Researcher: The target is the terminase large subunit domain-containing protein from Priestia megaterium.

Target sequence: MSNKSVQYAKAVIYGDIVAPKQVQQACINFLHEYYWLQDQPNYPYKWSNDIETLVDGIIMNLNFARGAKSAQPMFPNLALFQWFLIQNIFCWVYKEFPTKRKIREVVFTVARKNAKSVLACIIHIIGFFLDEENQTHYIGSNTKQQATIIFDELVSIIKSSPNMQPFFNIKKTYVEFTPKNCKIVALG

Starting minibinder: MTLEEAQELADKAGIYLFHFPDDDDDDDDDAFFVLIPDRDDEDEELREAFRKIVKFARDRASR

The predicted pose of the binder on its target:
């Protein structure tokens, strides 16, 4: 079976999912990279099936905390575009150094609380499992209110996800990922 | 700059600009994820492109 990023990109290009022109181009670029560029001798990146499997395993243990799907597992309920974003953040690695990811930095911007804050939380959680030890994540925003909303969403997701709870220590002002001595702090 | 101009600049720079427009369900504004590969920090044109794209994404999301 093709991965979810391939499913999304094909669905967009064939018109099964209606999407803006910019999304259509991103899907074309992804399929070109996935099926053609990564096989070229001079192309420095490849798709990591190992990381794809790890990402699947992490998401299998996450539940939604809020909304119509509250307490339901994320794995069968994330939209394909959410998978496309997540997999493209994490699953491209250097061919020569497969422990290093292609994407070094993600800038996330959102004007209001919504489903996009859940995406930011998922990205942080996956990052804890895949990143180096002793890391500190920061939730920064133009307003303290926005940073608090994202932090509270993260706490709620962990509390709704029983299989994830043993990995985290929730404090008043930060959350610790104990296996790697990492933490996330909201800044305001 | 327009979204089309930002996307063209991102494509040339090897930066990925994901745009999630308003949807039907609620009061969502635009959301952007800007994915930045490892880059030569000394390439001033590439750094300028990166800075412009991030500013565009933040400005549109902050409206």
């Amino acid at each position: 079976m093709s991965n979810k990023s391939v499913q999304y990109a094909k669905a967009v290009i064939y018109g099964d999912i209606v999407a803006p022109k910019q999304v259509q181009q991103a899907c074309i670029n992804f399929l070109h990279e996935y099926y053609w560029l990564q096989d070229q001798p001079n192309y420095p990146y490849k798709w990591s099936n190992d990381i794809e499997t790890l990402v699947d395993g992490i998401i299998m243990n996450l539940n939604f905390a809020r909304g119509a799907k509250s307490a339901q597992p994320m794995f069968p309920n994330l939209a394909l575009f959410q998978w496309f974003l997540i997999q493209n953040i994490f699953c491209w690695v250097y061919k020569e150094f497969p422990t290093k990811r292609k994407i070094r930095e993600v800038v996330f911007t959102v004007a209001r609380k919504n489903a996009k804050s859940v995406l930011a939380c998922i990205i942080h959680i996956i990052g804890f499992f895949l990143d180096e030890e002793n890391q500190t994540h920061y939730i920064g925003s133009n307003t303290k209110q926005q940073a608090t909303i994202i932090f509270d969403e993260l706490v709620s997701i962990i509390k709704s996800s029983p299989n994830m709870q043993p990995f985290f220590n929730i404090k008043k002002t930060y959350v610790e990922f104990t296996p790697k001595n990492c933490k996330i702090v909201a800044l305001g | 700059m327009t979204l089309e101009e930002a996307q063209e600049l991102a494509d040339k720079a090897g930066i990925y600009l994901f745009h999630f427009p308003d949807d039907d369900d609620d009061d969502d504004d635009d959301a952007f994820f800007v994915l930045i590969p490892d880059r030569d920090d000394e390439d001033e044109e590439l750094r300028e492109a990166f800075r412009k794209i991030v500013k565009f994404a933040r400005d549109r999301a902050s409206r």

Modeller: All structures and outcomes here are computed predictions, unconfirmed by experiment.

Researcher: Take A31D, R58Q and A61L in the binder. Ala31 touches the target's Val110 and Lys116, Arg58 its Thr109, and Ala61 its Thr109 and Val110. How does this variant stack up against the starting design?

Modeller: Behind it in predicted binding, with no reliable pose. Added charge or bulk may fit poorly here, but the substitutions cannot be separated.

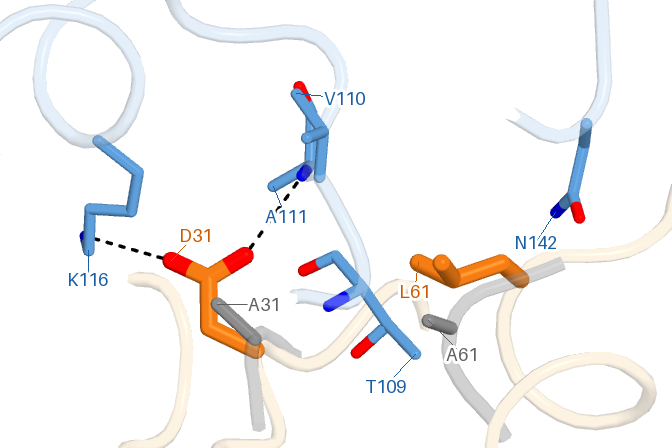
A31D and A61L near target Thr109, Val110 and Lys116, with old side chains gray, new ones orange and target residues blue. The close-ups each come from a single predicted structure, whose polar contacts are dashed; a bond that most other predictions lack is treated as absent in the text.

Researcher: Binder Tyr16 contacts target Lys102 and Ile103, while Phe20 meets target Phe81, Leu85 and Lys116. Should Y16E with F20L count as gaining binding?

Modeller: No, predicted binding is about neutral. Glu16 forms a salt bridge with Lys102 but approaches the target's like-charged Glu33, and Leu20 keeps only Lys116. Gains and losses may cancel.

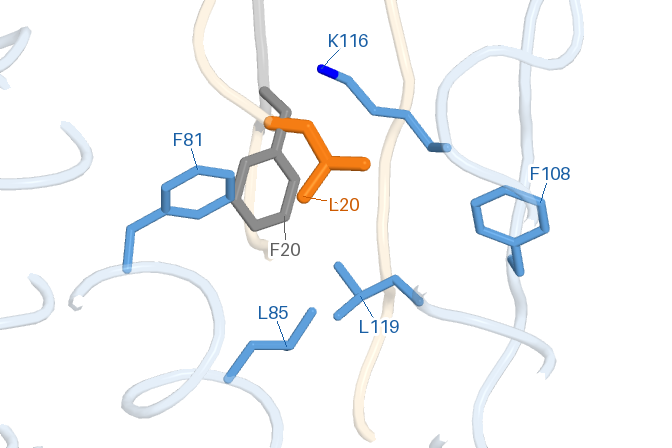
F20L near target Phe81, Leu85 and Lys116.

Researcher: Would D22S with V34I be preferred? Binder Asp22 has no stable contact, and Val34 pairs its backbone with target Val107.

Modeller: Yes, it is predicted to bind better and becomes the current lead. Ile34 keeps the pairing and adds side-chain packing against Val107. Its extra carbon plausibly helps, though Ser22, still without a partner, may contribute.

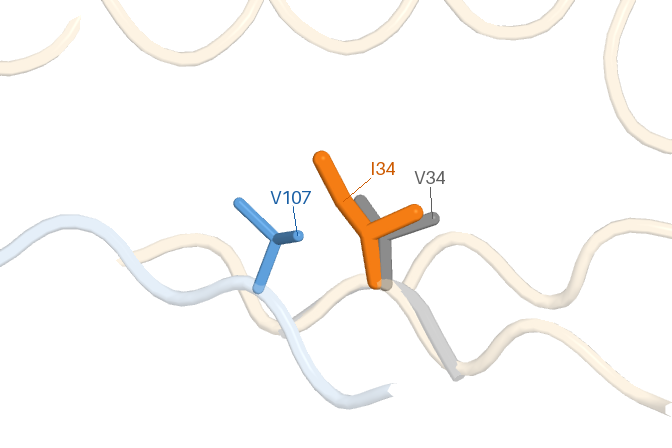
V34I beside target Val107.

Researcher: How do A31N, I36Y and A61S together compare? Binder Ala31 touches target Lys116, Ile36 pairs with the backbone of target Arg104 and Glu105, and Ala61 grazes target Thr109 and Ala111.

Modeller: They come out ahead in the prediction and carry forward. Asn31 hydrogen-bonds to Ala111's backbone, and Ser61 to Thr109. Tyr36 keeps the pairing, its side chain resting on Arg104. Satisfying these polar groups may explain the shared gain.

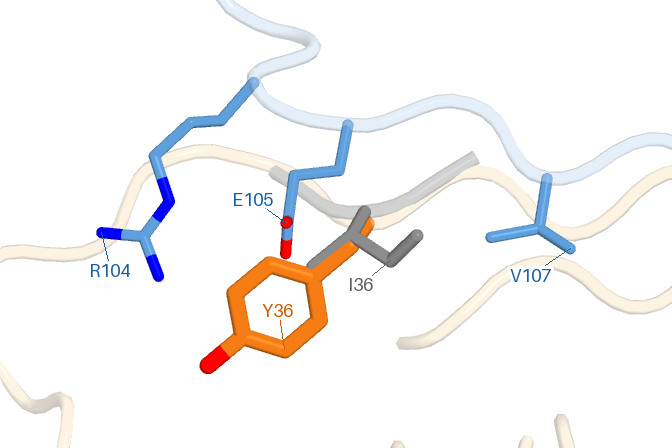
I36Y near target Arg104 and Glu105.

Researcher: Is F32L with L35M a gain? On the binder's second strand, Phe32 paired with target Thr109 in the starting design, and Leu35 sits against target Ile89, Ile103 and Val106.

Modeller: No, predicted binding falls sharply and the pose becomes uncertain. Flexible methionine may fill that hydrophobic patch less well, or losing Phe32's ring may unsettle the strand.

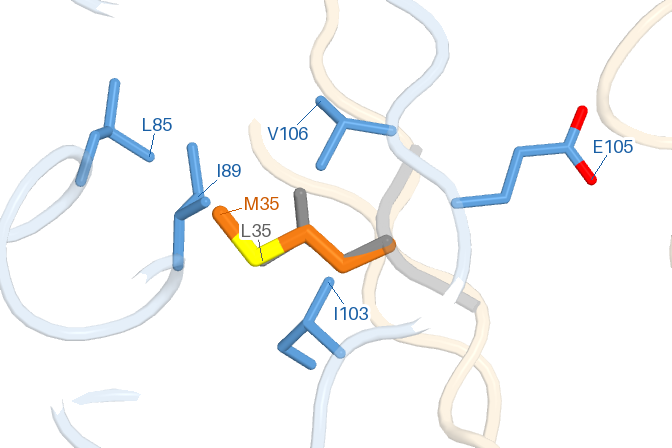
L35M near target Ile89, Ile103 and Val106.

Researcher: Would N31D with K52R be preferred? Binder Asn31 bonds to target Ala111's backbone, while Lys52, in a helix, has no lasting contact.

Modeller: No, the current lead is predicted to bind far better, and the variant has no dependable pose. Aspartate lacks asparagine's hydrogen-bond donor and adds charge. Both Asp31 variants fare poorly, which casts suspicion on it, though neither isolates it.

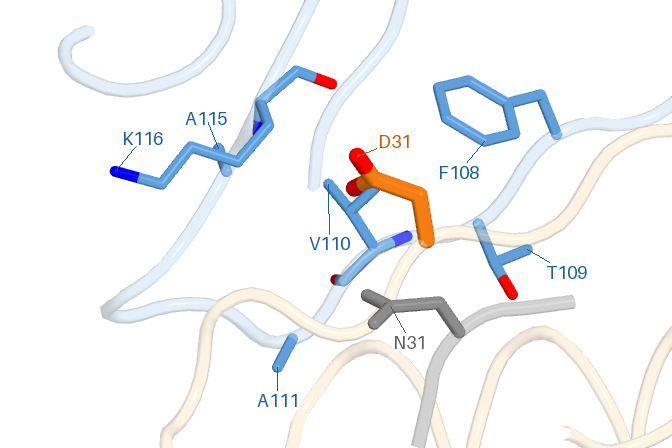
N31D laid onto the earlier design's pose, near target Val110, Ala111 and Lys116.

Researcher: How does F18Y with P37T stack up? Binder Phe18 lies against target Ala26 and Leu85, and Pro37 brushes target Lys102, Ile103 and Arg104.

Modeller: Far behind in predicted binding, without a trustworthy pose. A hydroxyl may be unwelcome in that nonpolar patch, or the strand's end may need proline's rigidity.

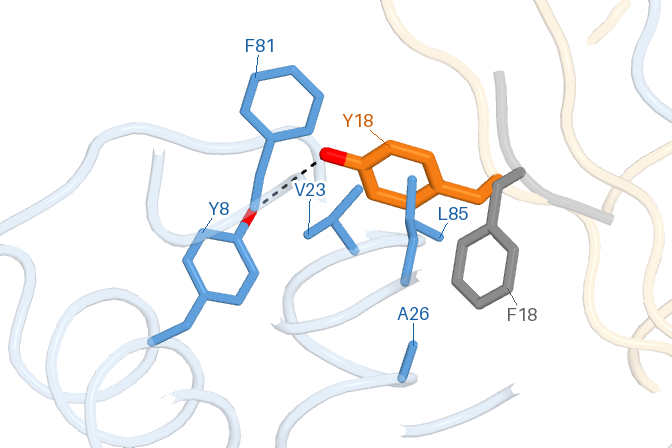
F18Y near target Ala26 and Leu85.

Researcher: Do D23T and D38Y gain binding? Binder Asp23 contacts target Phe81 and Gln82. Asp38, also in a loop, forms salt bridges with target Lys100 and Arg104 and hydrogen bonds with its Tyr45, Tyr94 and Lys102.

Modeller: No, the predicted loss is large, and no clear pose emerges. Tyrosine cannot replace those salt bridges, a likely cause, although Thr23 may share the blame.

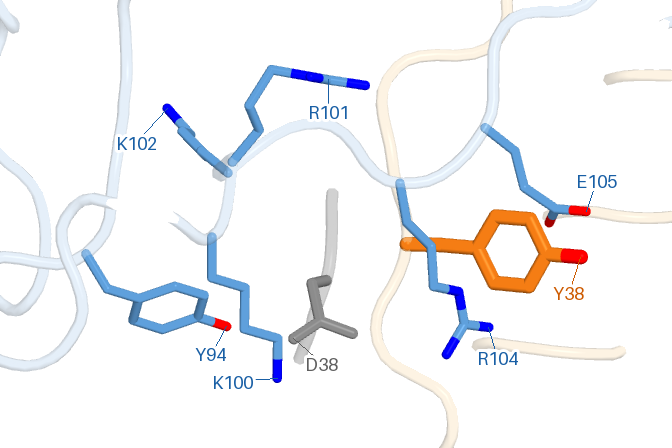
D38Y laid onto the earlier design's pose, near target Tyr94, Lys100 and Arg104.

Researcher: Would N31H with R47K be preferred? Binder Asn31 bonds to target Ala111, and Arg47 forms a salt bridge with target Glu105 while lying near the target's like-charged Arg104.

Modeller: No, the current lead is expected to bind better. His31 touches target Val110 and Asn114 but loses the hydrogen bond, Lys47 loses the salt bridge, and binder Ser61 loses packing. Any of these could matter.

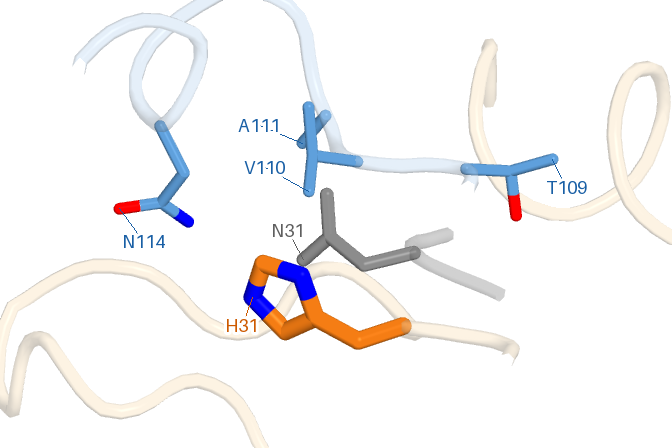
N31H near target Val110, Ala111 and Asn114.

Researcher: Where does P37D with V54F stand? Binder Pro37 lightly touches target Lys102 through Arg104, and Val54 reaches target Val107 from a helix.

Modeller: Far behind in modelled binding, with no settled pose. Phenylalanine may crowd Val107. Proline's loss again accompanies a large drop, but again with a second substitution.

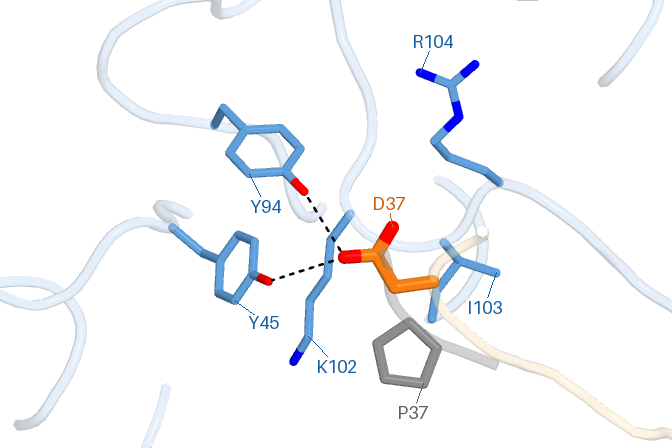
P37D near target Lys102, Ile103 and Arg104.

Researcher: Is D23E with D40P a gain? Binder Asp23 touches target Phe81 and hydrogen-bonds to its Gln82. Asp40 has no regular partner.

Modeller: Yes, it gains predicted binding and becomes the current lead. Glu23 keeps the Gln82 bond and Pro40 makes no steady contact, so contacts don't explain it. Proline might stiffen the loop.

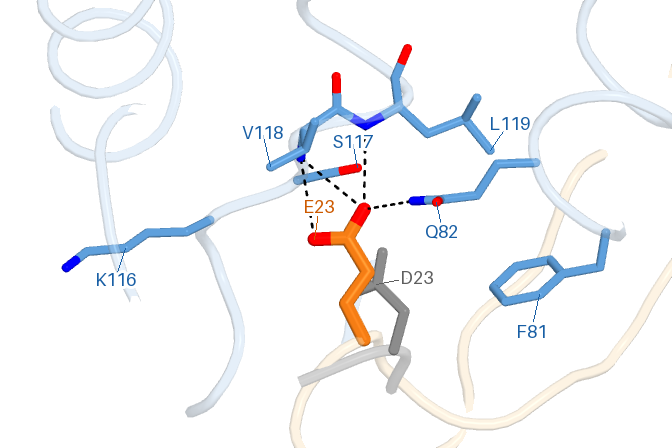
D23E near target Phe81 and Gln82.

Researcher: Would F33V with I34V be preferred? Binder Phe33 nestles against target Leu85, Phe108 and Leu119, and Ile34 against target Val107.

Modeller: No, neither design is predicted to bind better. Val33 retains only Phe108, and Val34 only its backbone pairing. Pairing may matter more than bulk here, which weakens the case for Ile34 driving the earlier gain.

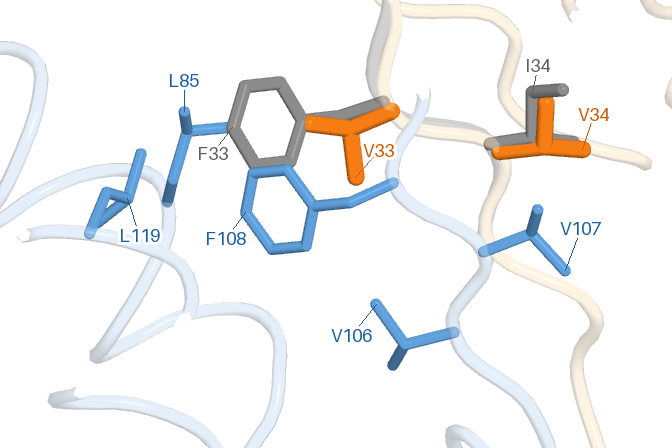
F33V and I34V near target Leu85, Val107 and Phe108.

Researcher: How does D27H with S61V compare? Binder Asp27 skims target Lys113, and Ser61 hydrogen-bonds to target Thr109.

Modeller: It falls behind in the prediction. Val61 touches target Thr109 and Val110 but cannot make that bond, and His27 finds no partner. The missing hydroxyl is a plausible cause, as is the lost negative charge.

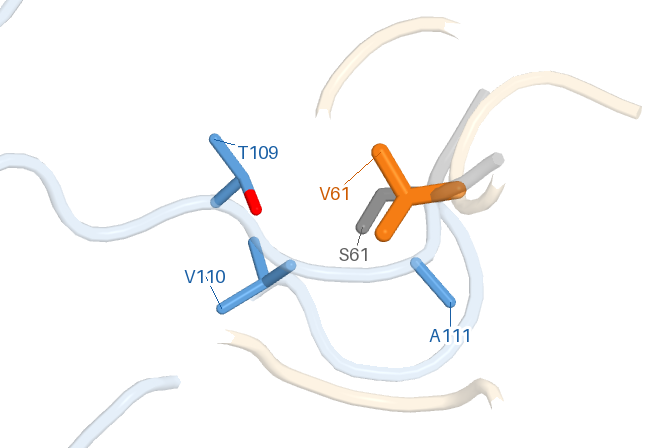
S61V near target Thr109 and Val110.

Researcher: Does E23D with N31S gain binding? Binder Glu23 bonds to target Gln82, and Asn31 to target Ala111.

Modeller: No, computed binding is roughly unchanged. Asp23 loses its contact, while Ser31 keeps the Ala111 bond and adds one to target Asn114. Another small hydrogen-bond donor apparently serves at 31.

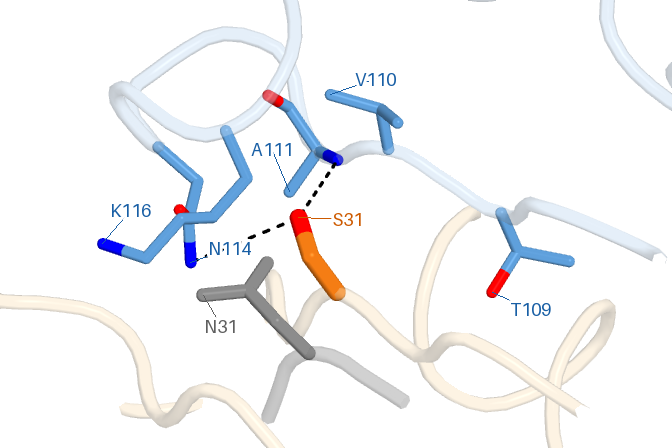
N31S near target Ala111 and Asn114.

Researcher: Would F20L with F33L be preferred? Binder Phe20 contacts target Phe81 and Leu85, and Phe33 contacts target Leu85, Phe108 and Leu119.

Modeller: Yes, it is predicted to bind better and becomes the current lead. Leu20 meets Phe81 and Phe108, while Leu33 meets Leu85, Phe108 and target Ile89. F20L appeared earlier in a neutral variant, so the leucines may fit this hydrophobic surface jointly, or Leu33 may supply the gain.

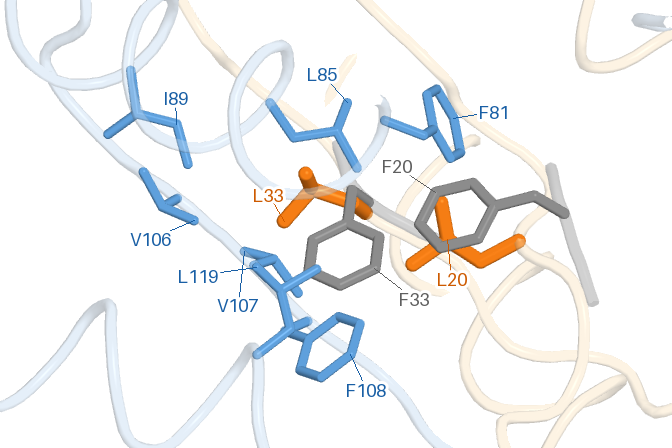
F33L and F20L near target Phe81, Leu85, Ile89 and Phe108.

Researcher: Which design is best overall?

Modeller: That one, with a confidently modelled interface and far better predicted binding than the start. It carries F20L, D22S, D23E, A31N, F33L, V34I, I36Y, D40P and A61S.

Final sequence: MTLEEAQELADKAGIYLFHLPSEDDDDDDDNFLILYPDRPDEDEELREAFRKIVKFARDRSSR

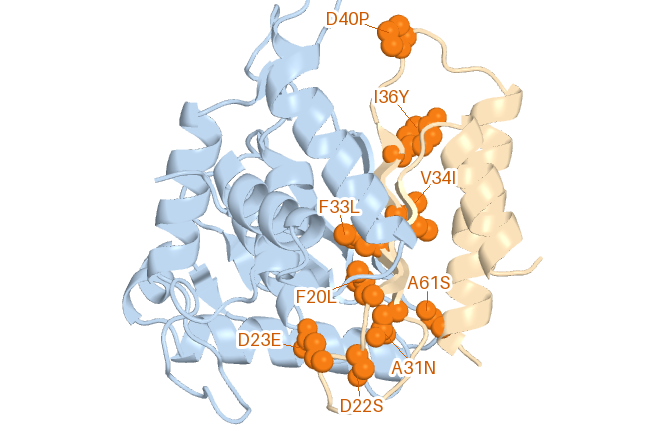
The final complex, with the target pale blue, the binder pale orange and side chains that differ from the start as orange spheres.

Researcher: What does this target want from a binder?

Modeller: The predictions favor a binder strand, residues 32 to 36, paired with the target's Arg104 to Thr109. Hydrophobic side chains at binder positions 18, 20, 33 and 35 cover the patch around target Phe81, Leu85, Ile89 and Phe108, with leucine suiting the last three positions. Polar anchors flank it: Asp38 for target Lys100 and Arg104, asparagine or serine at 31 for target Ala111, and serine at 61 for target Thr109.

Though drawn from combined substitutions, the predictions argue against aspartate or histidine at 31, tyrosine at 18, larger nonpolar residues at 54 or 61, and replacing Phe32, Leu35, Pro37 or Asp38.